Engineer: The target is a six-bladed beta-propeller from Candidatus Marinimicrobia: METDSTGKIFVLDGLNRKVKIFSPELAFLSSFGTYDRTPGSFGFPKGITVSRDGFIFVSDAAFGNIQIFTQQGALLYFFGQTGWEQGEFILPTALSFDNEDRLYVVDQYNNRIQVFQYYAQP

The starting design is a 65-residue minibinder: MKYLRLIEEINLDPDDPDAPNRIYDEDDPRSLWIIFPDSEGYDPDNDFRTARTEKELEEKIKELQ

Computed backbone of the complex, before any changes:
């Protein structure tokens, strides 16, 4: 469960391959996601976090990637593939932004955390 | 455009727990820059939205214009 700057709550329902969005008062607002093998779909999503400027990052252990969405559910980009090189992942799980816009990705089967600096300026 | 840059790998290896973390300065040729748009949807024809150096990044940005 993650929140954005307006207090909206973002929940990853990994079994149903959905991101669900709720108001600060826990009213359901929307959801997005499908189970498929195409960009923007979810295979085995494991982690979710929201950037300070409101973009949704989801790790997918089946695809070995991190996917980035708008709050309307549009895929902006994805990066990574299954592997051990920089920017590749084997079973990516937890995602988290810290207070300095650093994205931490737990790259479980590579026995590492990969840390990315996010530059959120327009 | 928004950017991500790989800055560190934290070692979690249980077989080598004292191995140092890897730290990537901005000029490190082994670093990774990732570019993504903030307003347009995914475009599969833009497969080159990563770069290893700032110079390569600038070249790829020119190709997106």
């Amino acid at each position: 469960m993650e929140t954005d700057s307006t207090g909206k709550i973002f929940v990853l329902d990994g079994l149903n391959r959905k991101v669900k969005i709720f108001s600060p008062e826990l009213a359901f607002l929307s959801s997005f996601g499908t189970y498929d093998r195409t960009p923007g779909s979810f295979g085995f999503p494991k982690g979710i976090t929201v950037s300070r400027d409101g973009f949704i990052f989801v790790s997918d252990a089946a695809f070995g990637n991190i996917q980035i969405f708008t709050q309307q559910g549009a895929l902006l980009y994805f990066f990574g593939q299954t592997g051990w090189e920089q920017g590749e992942f084997i079973l990516p799980t937890a995602l988290s932004f810290d207070n300095e816009d650093r994205l931490y990705v737990v790259d479980q089967y590579n026995n590492r955390i990969q840390v990315f600096q996010y530059y959120a300026q327009p | 455009m928004k950017y991500l840059r790989l800055i560190e790998e934290i070692n979690l290896d249980p077989d080598d727990p004292d191995a140092p973390n890897r730290i990537y300065d901005e000029d490190d040729p082994r670093s990774l820059w990732i570019i993504f748009p903030d307003s347009e949807g995914y475009d599969p024809d833009n497969d080159f939205r990563t770069a290893r150096t700032e110079k390569e990044l600038e070249e790829k940005i020119k190709e997106l214009q």

Where do they meet?

Analyst: The binder's first strand pairs with a target strand, making backbone hydrogen bonds to I113, V115, Q117 and Y119. Other binder side chains rest on a neighboring hydrophobic patch, including the target's F57, I68, L76, Y77 and F79. All structures and effects here are computed, not measured, with each outcome resting on a model's assessment of the interface.

Engineer: The binder's I35 only grazes the target's Y77. What does I35M do?

Analyst: It is predicted to be tolerated, with no real gain. Methionine also just brushes Y77, so this position probably contributes little. The starting design stays in place.

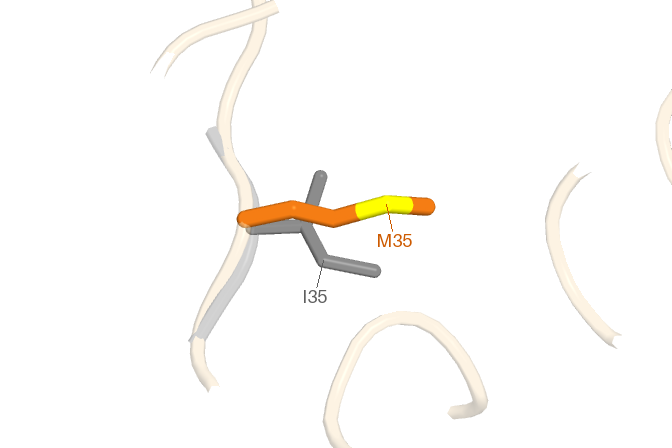
The binder's I35M has no target residue near enough to draw; close-ups show old side chains in gray, new ones in orange and target residues in blue. Dashes in these pictures mark polar contacts in a single prediction; the text counts only contacts that most of the models share.

Engineer: What about I35Y+E40V+R52T? The old residues skim the target's Y77, L76 and Q86, respectively.

Analyst: The set is predicted to be harmless, but is not kept. Y35 and V40 remain marginal, and T52 has no lasting contact. These positions seem too peripheral for the changes to matter.

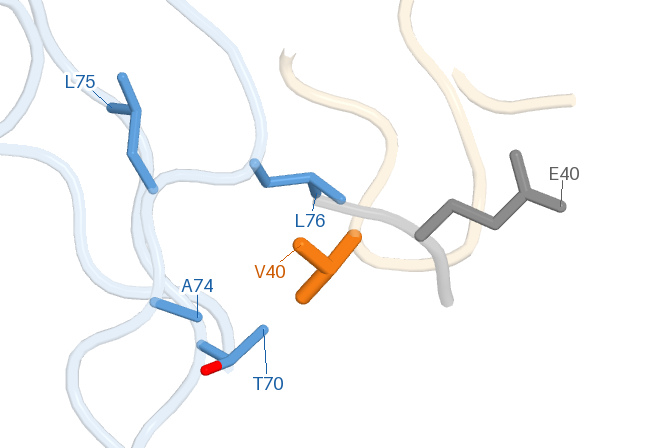
E40V is shown with the target's A74, L75 and L76.

Engineer: And Y3I+D13L+N46F? Y3 pairs with and lies against the target's Y119, D13 grazes its N111, and N46 has no regular partner.

Analyst: The prediction is that they are tolerated, with no improvement to carry forward. I3 keeps both contacts, as pairing uses the backbone. L13 rests on the target's N111 and F46 on its Y77, while the binder's I10 leaves the target's Y104. Added hydrophobic contact need not bring a net gain.

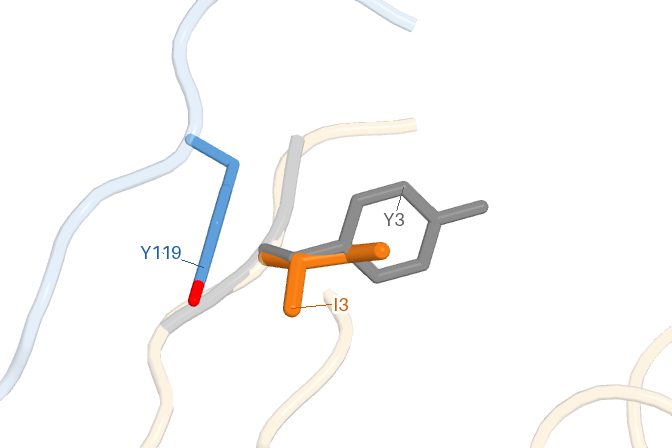
Y3I is shown beside the target's Y119.

Engineer: The binder's R49 lies against the target's Y77. How does R49N fare?

Analyst: It is computed to be neutral, and is not adopted. Asparagine still reaches Y77, which suggests that arginine's charge and length are dispensable.

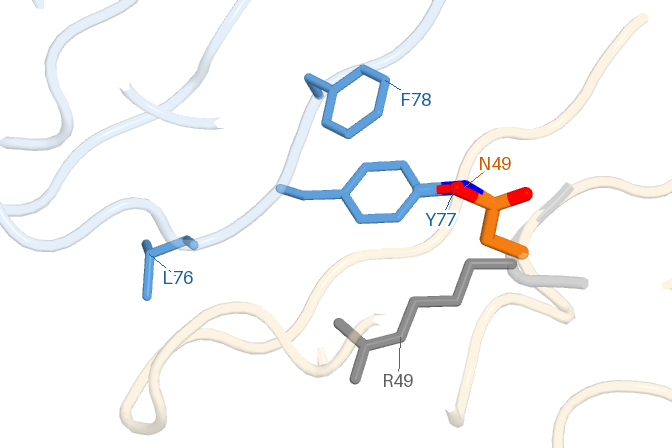
R49N is shown with the target's L76, Y77 and F78.

Engineer: And R49V, at that same contact with Y77?

Analyst: This too is predicted to be harmless. Valine loses steady contact and the binder's K2 loses its salt bridge to the target's D53, while the binder's F36 and F48 gain the target's F79. These shifts may offset each other. The starting design remains the best design so far.

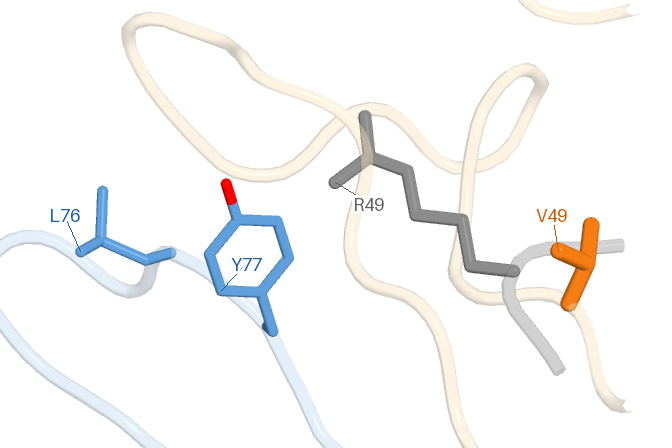
R49V is shown with the target's L76 and Y77.

Engineer: Take K2I+E9A+I10V. K2 forms a salt bridge with the target's D53 and touches its F55, Y118 and A120. E9 bridges to the target's R112, and I10 sits against its Y104, I113 and V115.

Analyst: That combination is predicted to be damaging and is set aside. Both salt bridges disappear, I2 loses A120, and the shorter V10 retains only I113. Lost charge pairing and thinner packing are both plausible causes, and cannot be separated here.

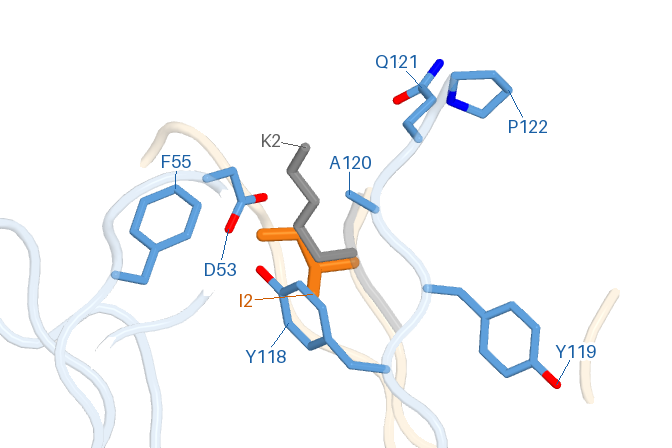
K2I is shown with the target's D53, F55, Y118 and A120.

Engineer: What of K2R+Y24H+R52N? K2 has those same partners, Y24 hydrogen-bonds to the target's Q86, and R52 barely reaches Q86.

Analyst: The result is computed to be unfavorable, so none is kept. R2 preserves the D53 bridge and the packing. H24 touches Q86 without the hydrogen bond, and N52 has no steady partner. Histidine may be too short to replace tyrosine's hydroxyl, though it is not tested alone.

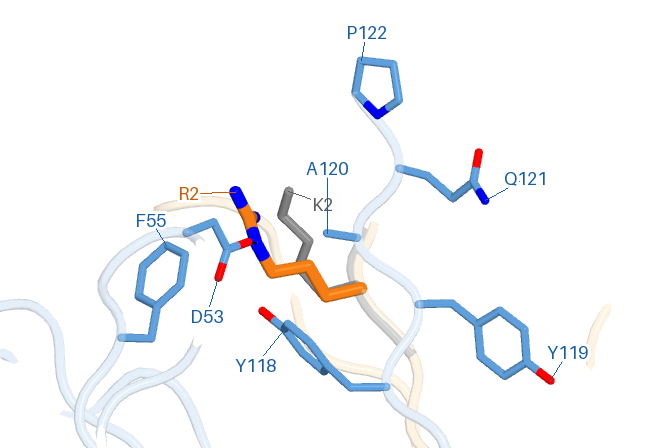
K2R is shown with the target's D53, F55, Y118 and A120.

Engineer: How about E9K+I35V+Y42I? E9 pairs with the target's R112, I35 skims its Y77, and Y42 covers its P39, L75, Y77 and F78, with a backbone bond to L75.

Analyst: Together they are predicted to be harmful, and are dropped. K9 puts a positive charge beside R112, I42 loses all steady contact, and V35 stays marginal. Charge repulsion and the missing aromatic ring are the likely costs.

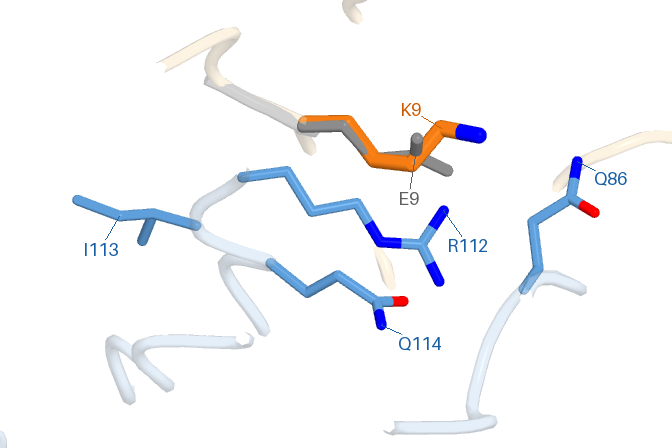
E9K is shown with the target's Q86, R112, I113 and Q114.

Engineer: Consider K2R+F36I+E40P. K2 holds its D53 bridge, F36 lies on the target's F57, I68, L76, Y77 and Y118, and E40 brushes L76.

Analyst: This design is predicted to be advantageous and becomes the best design so far. R2 packs against the target's F55, Y118 and A120, here without the salt bridge. I36 keeps I68, L76 and Y118, and P40 settles on the target's A74, while the binder's Y42 loses the target's P39 and L75. Isoleucine may fit the patch more comfortably, and proline may stiffen the loop, but no single change can be credited.

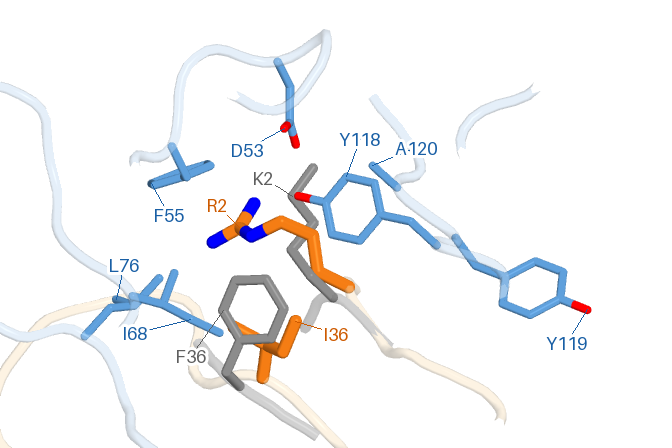
K2R and F36I are shown with the target's D53, F55, I68, L76 and Y118.

Engineer: On that background, what does R5D+L6Y+D13E do? R5 pairs with the target's Q117, L6 rests on its Q86, Q114 and F116, and D13 grazes its N111.

Analyst: It is computed to be unfavorable and is not retained. D5 keeps the pairing and touches the target's Y119, Y6 keeps leucine's partners, and E13 rests on N111. The contacts explain little, although the binder's Y24 loses its hydrogen bond to Q86, perhaps disturbed by the larger Y6.

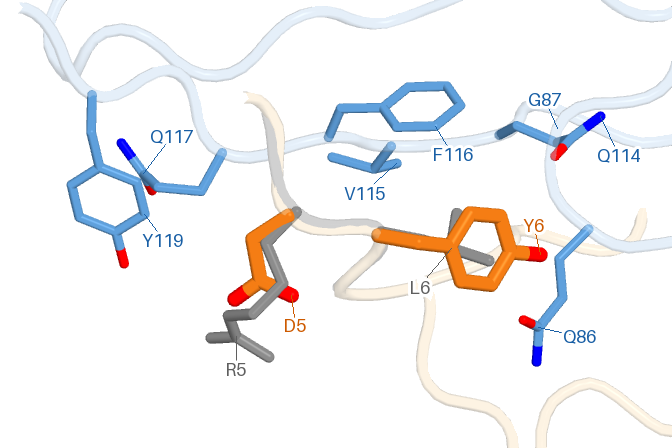
L6Y and R5D are shown with the target's Q86, Q114, F116, Q117 and Y119.

Engineer: And I7V+L12R+R49L? I7 touches the target's R102, V115 and Q117, L12 lies along its N111, R112 and I113, and R49 meets its Y77.

Analyst: These changes are predicted to be helpful, and all three enter the best design so far. V7 trades R102 for the target's F116, and R12 keeps leucine's contacts, presumably through its long aliphatic stem. L49 packs on Y77 and adds a hydrogen bond involving the backbone. The binder's P44 also reaches Y77, and its I36 reaches the target's F57. A closer fit around Y77 may contribute, though no change is isolated.

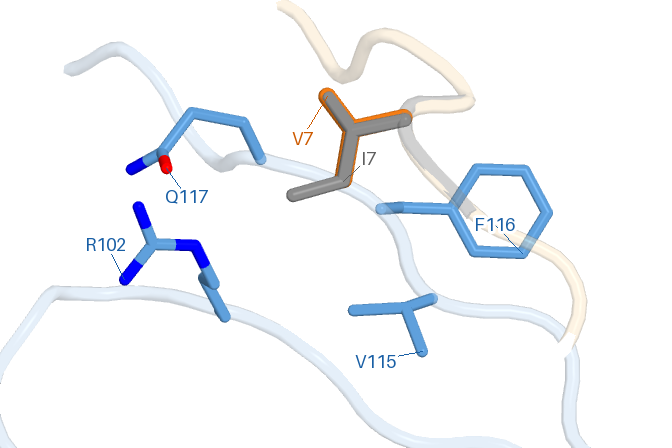
I7V is shown with the target's R102, V115, F116 and Q117.

Engineer: What happens with R2I+I36F+S39K? In this background R2 bridges to the target's D53 and touches its F55, Y118 and A120. I36 contacts the target's F57, I68, L76 and Y118, and S39 skims L76.

Analyst: A damaging effect is predicted, so the best design so far stands. I2 loses D53 and A120, and K39 finds no partner. F36 keeps I68 but shifts to the target's Y77 and F79, while the binder's P40 leaves the target's A74. The ring may unsettle the loop, or the lost charge at position 2 may be responsible.

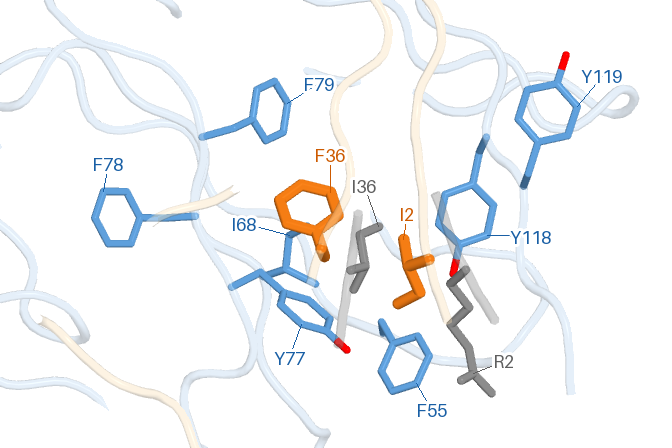
R2I and I36F are shown with the target's F55, I68, Y77, F79 and Y118.

Engineer: Now L6Y+V7Q+N11F. L6 rests on the target's Q86 and F116, V7 on its V115, F116 and Q117, and N11 barely meets its N111.

Analyst: This is predicted to be severely damaging, and is discarded. Q7 keeps its backbone bond to V115 but loses its packing, Y6 adds the target's Q114, and F11 stays marginal. Flexible, polar glutamine probably suits this strand less well than a branched hydrophobic residue. Y6 is also suspect, having appeared in an earlier unfavorable design.

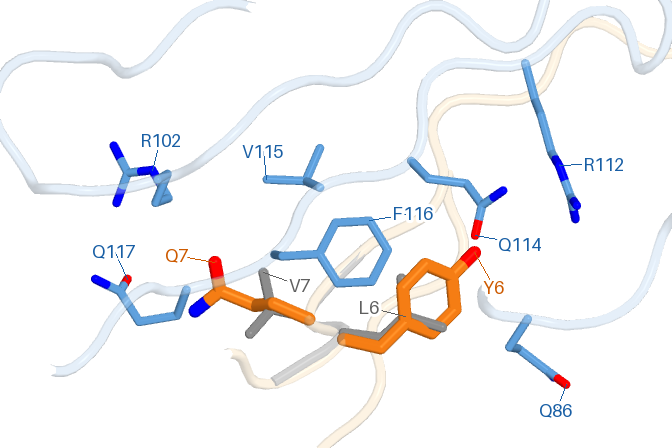
L6Y and V7Q are shown with the target's Q86, Q114, V115, F116 and Q117.

Engineer: What about R2I+R5Y+R12I? R2 bridges to the target's D53, R5 bonds to its Q117 and Y119, and R12 lies along its N111, R112 and I113.

Analyst: The trio is computed to be unfavorable and goes no further. I2 again loses D53 and the target's A120, Y5 loses the Y119 hydrogen bond, and I12 keeps the old contacts. The lost polar interactions may matter. Every design with I2 has fared worse, though always with other changes.

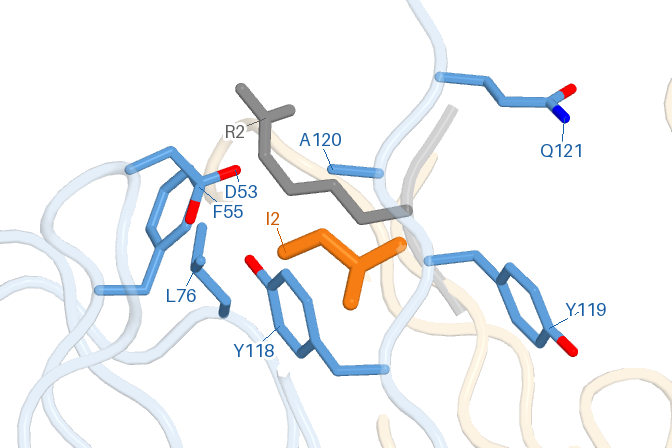
R2I is shown with the target's D53, F55, Y118 and A120.

Engineer: How does L4W+R12Q+Y24L fare? L4 sits among the target's F79, F116 and Y118, R12 runs along its N111 to I113, and Y24 bonds to and packs against its Q86.

Analyst: It is predicted to be very harmful, and is not carried forward. W4 loses F79 and reaches the target's F57 and L103, while the binder's I36 loses the target's F57 and L76. Q12 keeps its contacts, but L24 has none. Tryptophan may crowd the shared patch, with the lost Q86 bond adding to the cost.

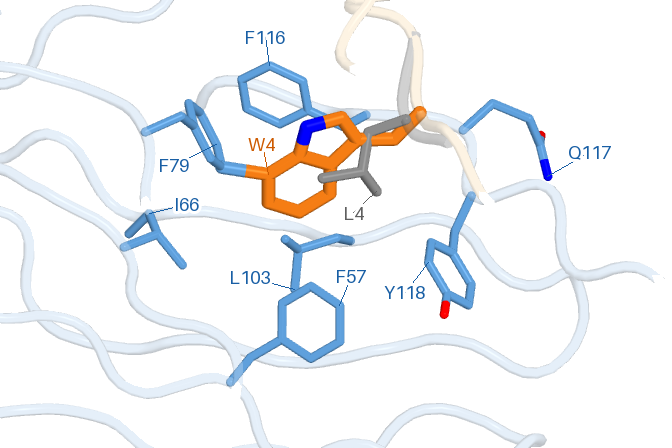
L4W is shown with the target's F57, F79, L103, F116 and Y118.

Engineer: And Y24H+I36M+F48Y? Y24 holds the target's Q86, I36 covers its F57, I68, L76 and Y118, and F48 grazes its Y77.

Analyst: The computed effect is unfavorable, leaving the best design so far unchanged. H24 loses steady contact, M36 gives up F57 and L76 while gaining the target's F55, and Y48 remains marginal. Histidine again fails to bond to Q86, and flexible methionine may fill the patch less snugly.

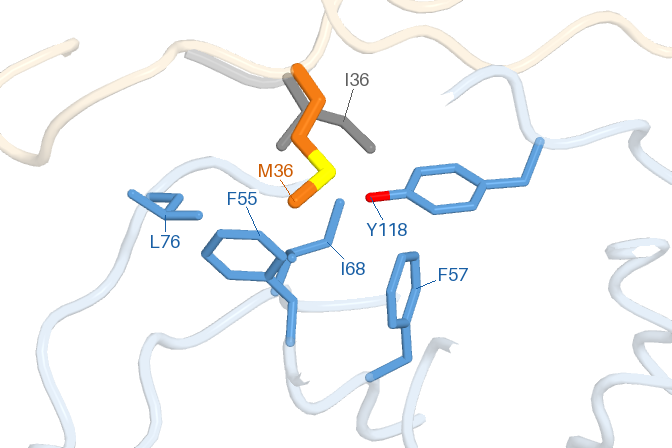
I36M is shown with the target's F55, F57, I68, L76 and Y118.

Engineer: The binder's Y3 pairs with and lies against the target's Y119. What does Y3H do?

Analyst: On its own it is predicted to be advantageous, and it is kept. H3 makes the same contacts with Y119. Elsewhere, the binder's R30 gains a salt bridge to the target's E85 and a hydrogen bond to its Q86. That may help, but the local contacts do not explain the gain.

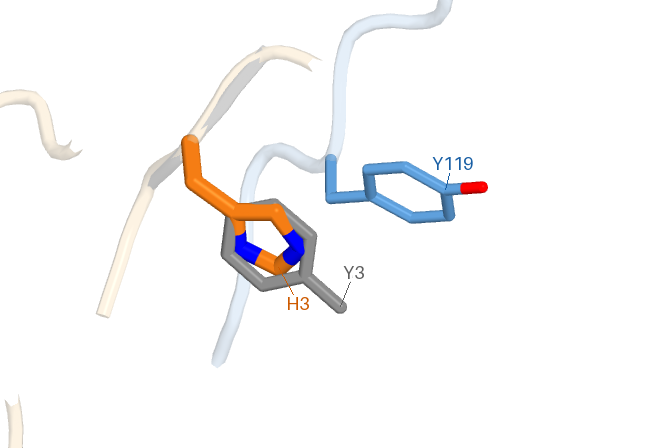
Y3H is shown beside the target's Y119.

Engineer: Which design is best overall?

Analyst: The one carrying K2R+Y3H+I7V+L12R+F36I+E40P+R49L, which is predicted to be strongly advantageous over the start, with a confidently modelled interface. Its sequence is: MRHLRLVEEINRDPDDPDAPNRIYDEDDPRSLWIIIPDSPGYDPDNDFLTARTEKELEEKIKELQ

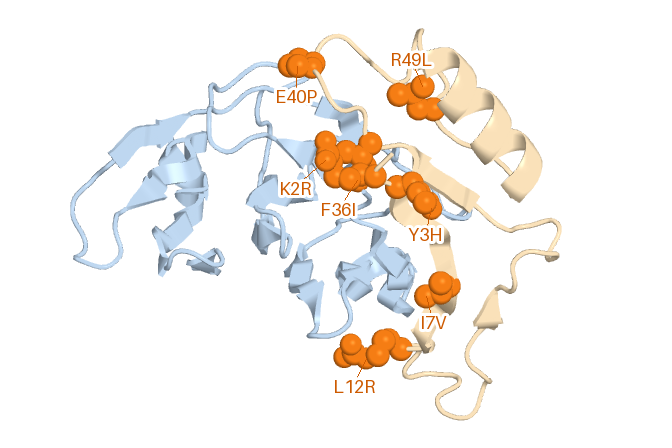
The final complex has the target in pale blue, the binder in pale orange and the changed side chains as orange spheres.

Engineer: So what does this target want from a binder?

Analyst: The predictions favor a strand paired along the target's N111 to Y119, with aliphatic side chains at binder positions 4, 6, 7 and 10, and histidine at 3. They favor isoleucine at 34 and 36 on the hydrophobic patch, with P40, Y42 and L49 around the target's A74 to Y77. The preferred polar residues are arginine or lysine at 2 near the target's D53, glutamate at 9 facing its R112, and tyrosine at 24 bonding to its Q86.

Binder position 35 looks permissive, as does 49. The predictions argue against large aromatics at 4 and 6, glutamine at 7, a positive charge at 9, isoleucine at 2 and replacing Y24. Most of these preferences come from combined changes, so each is an inference.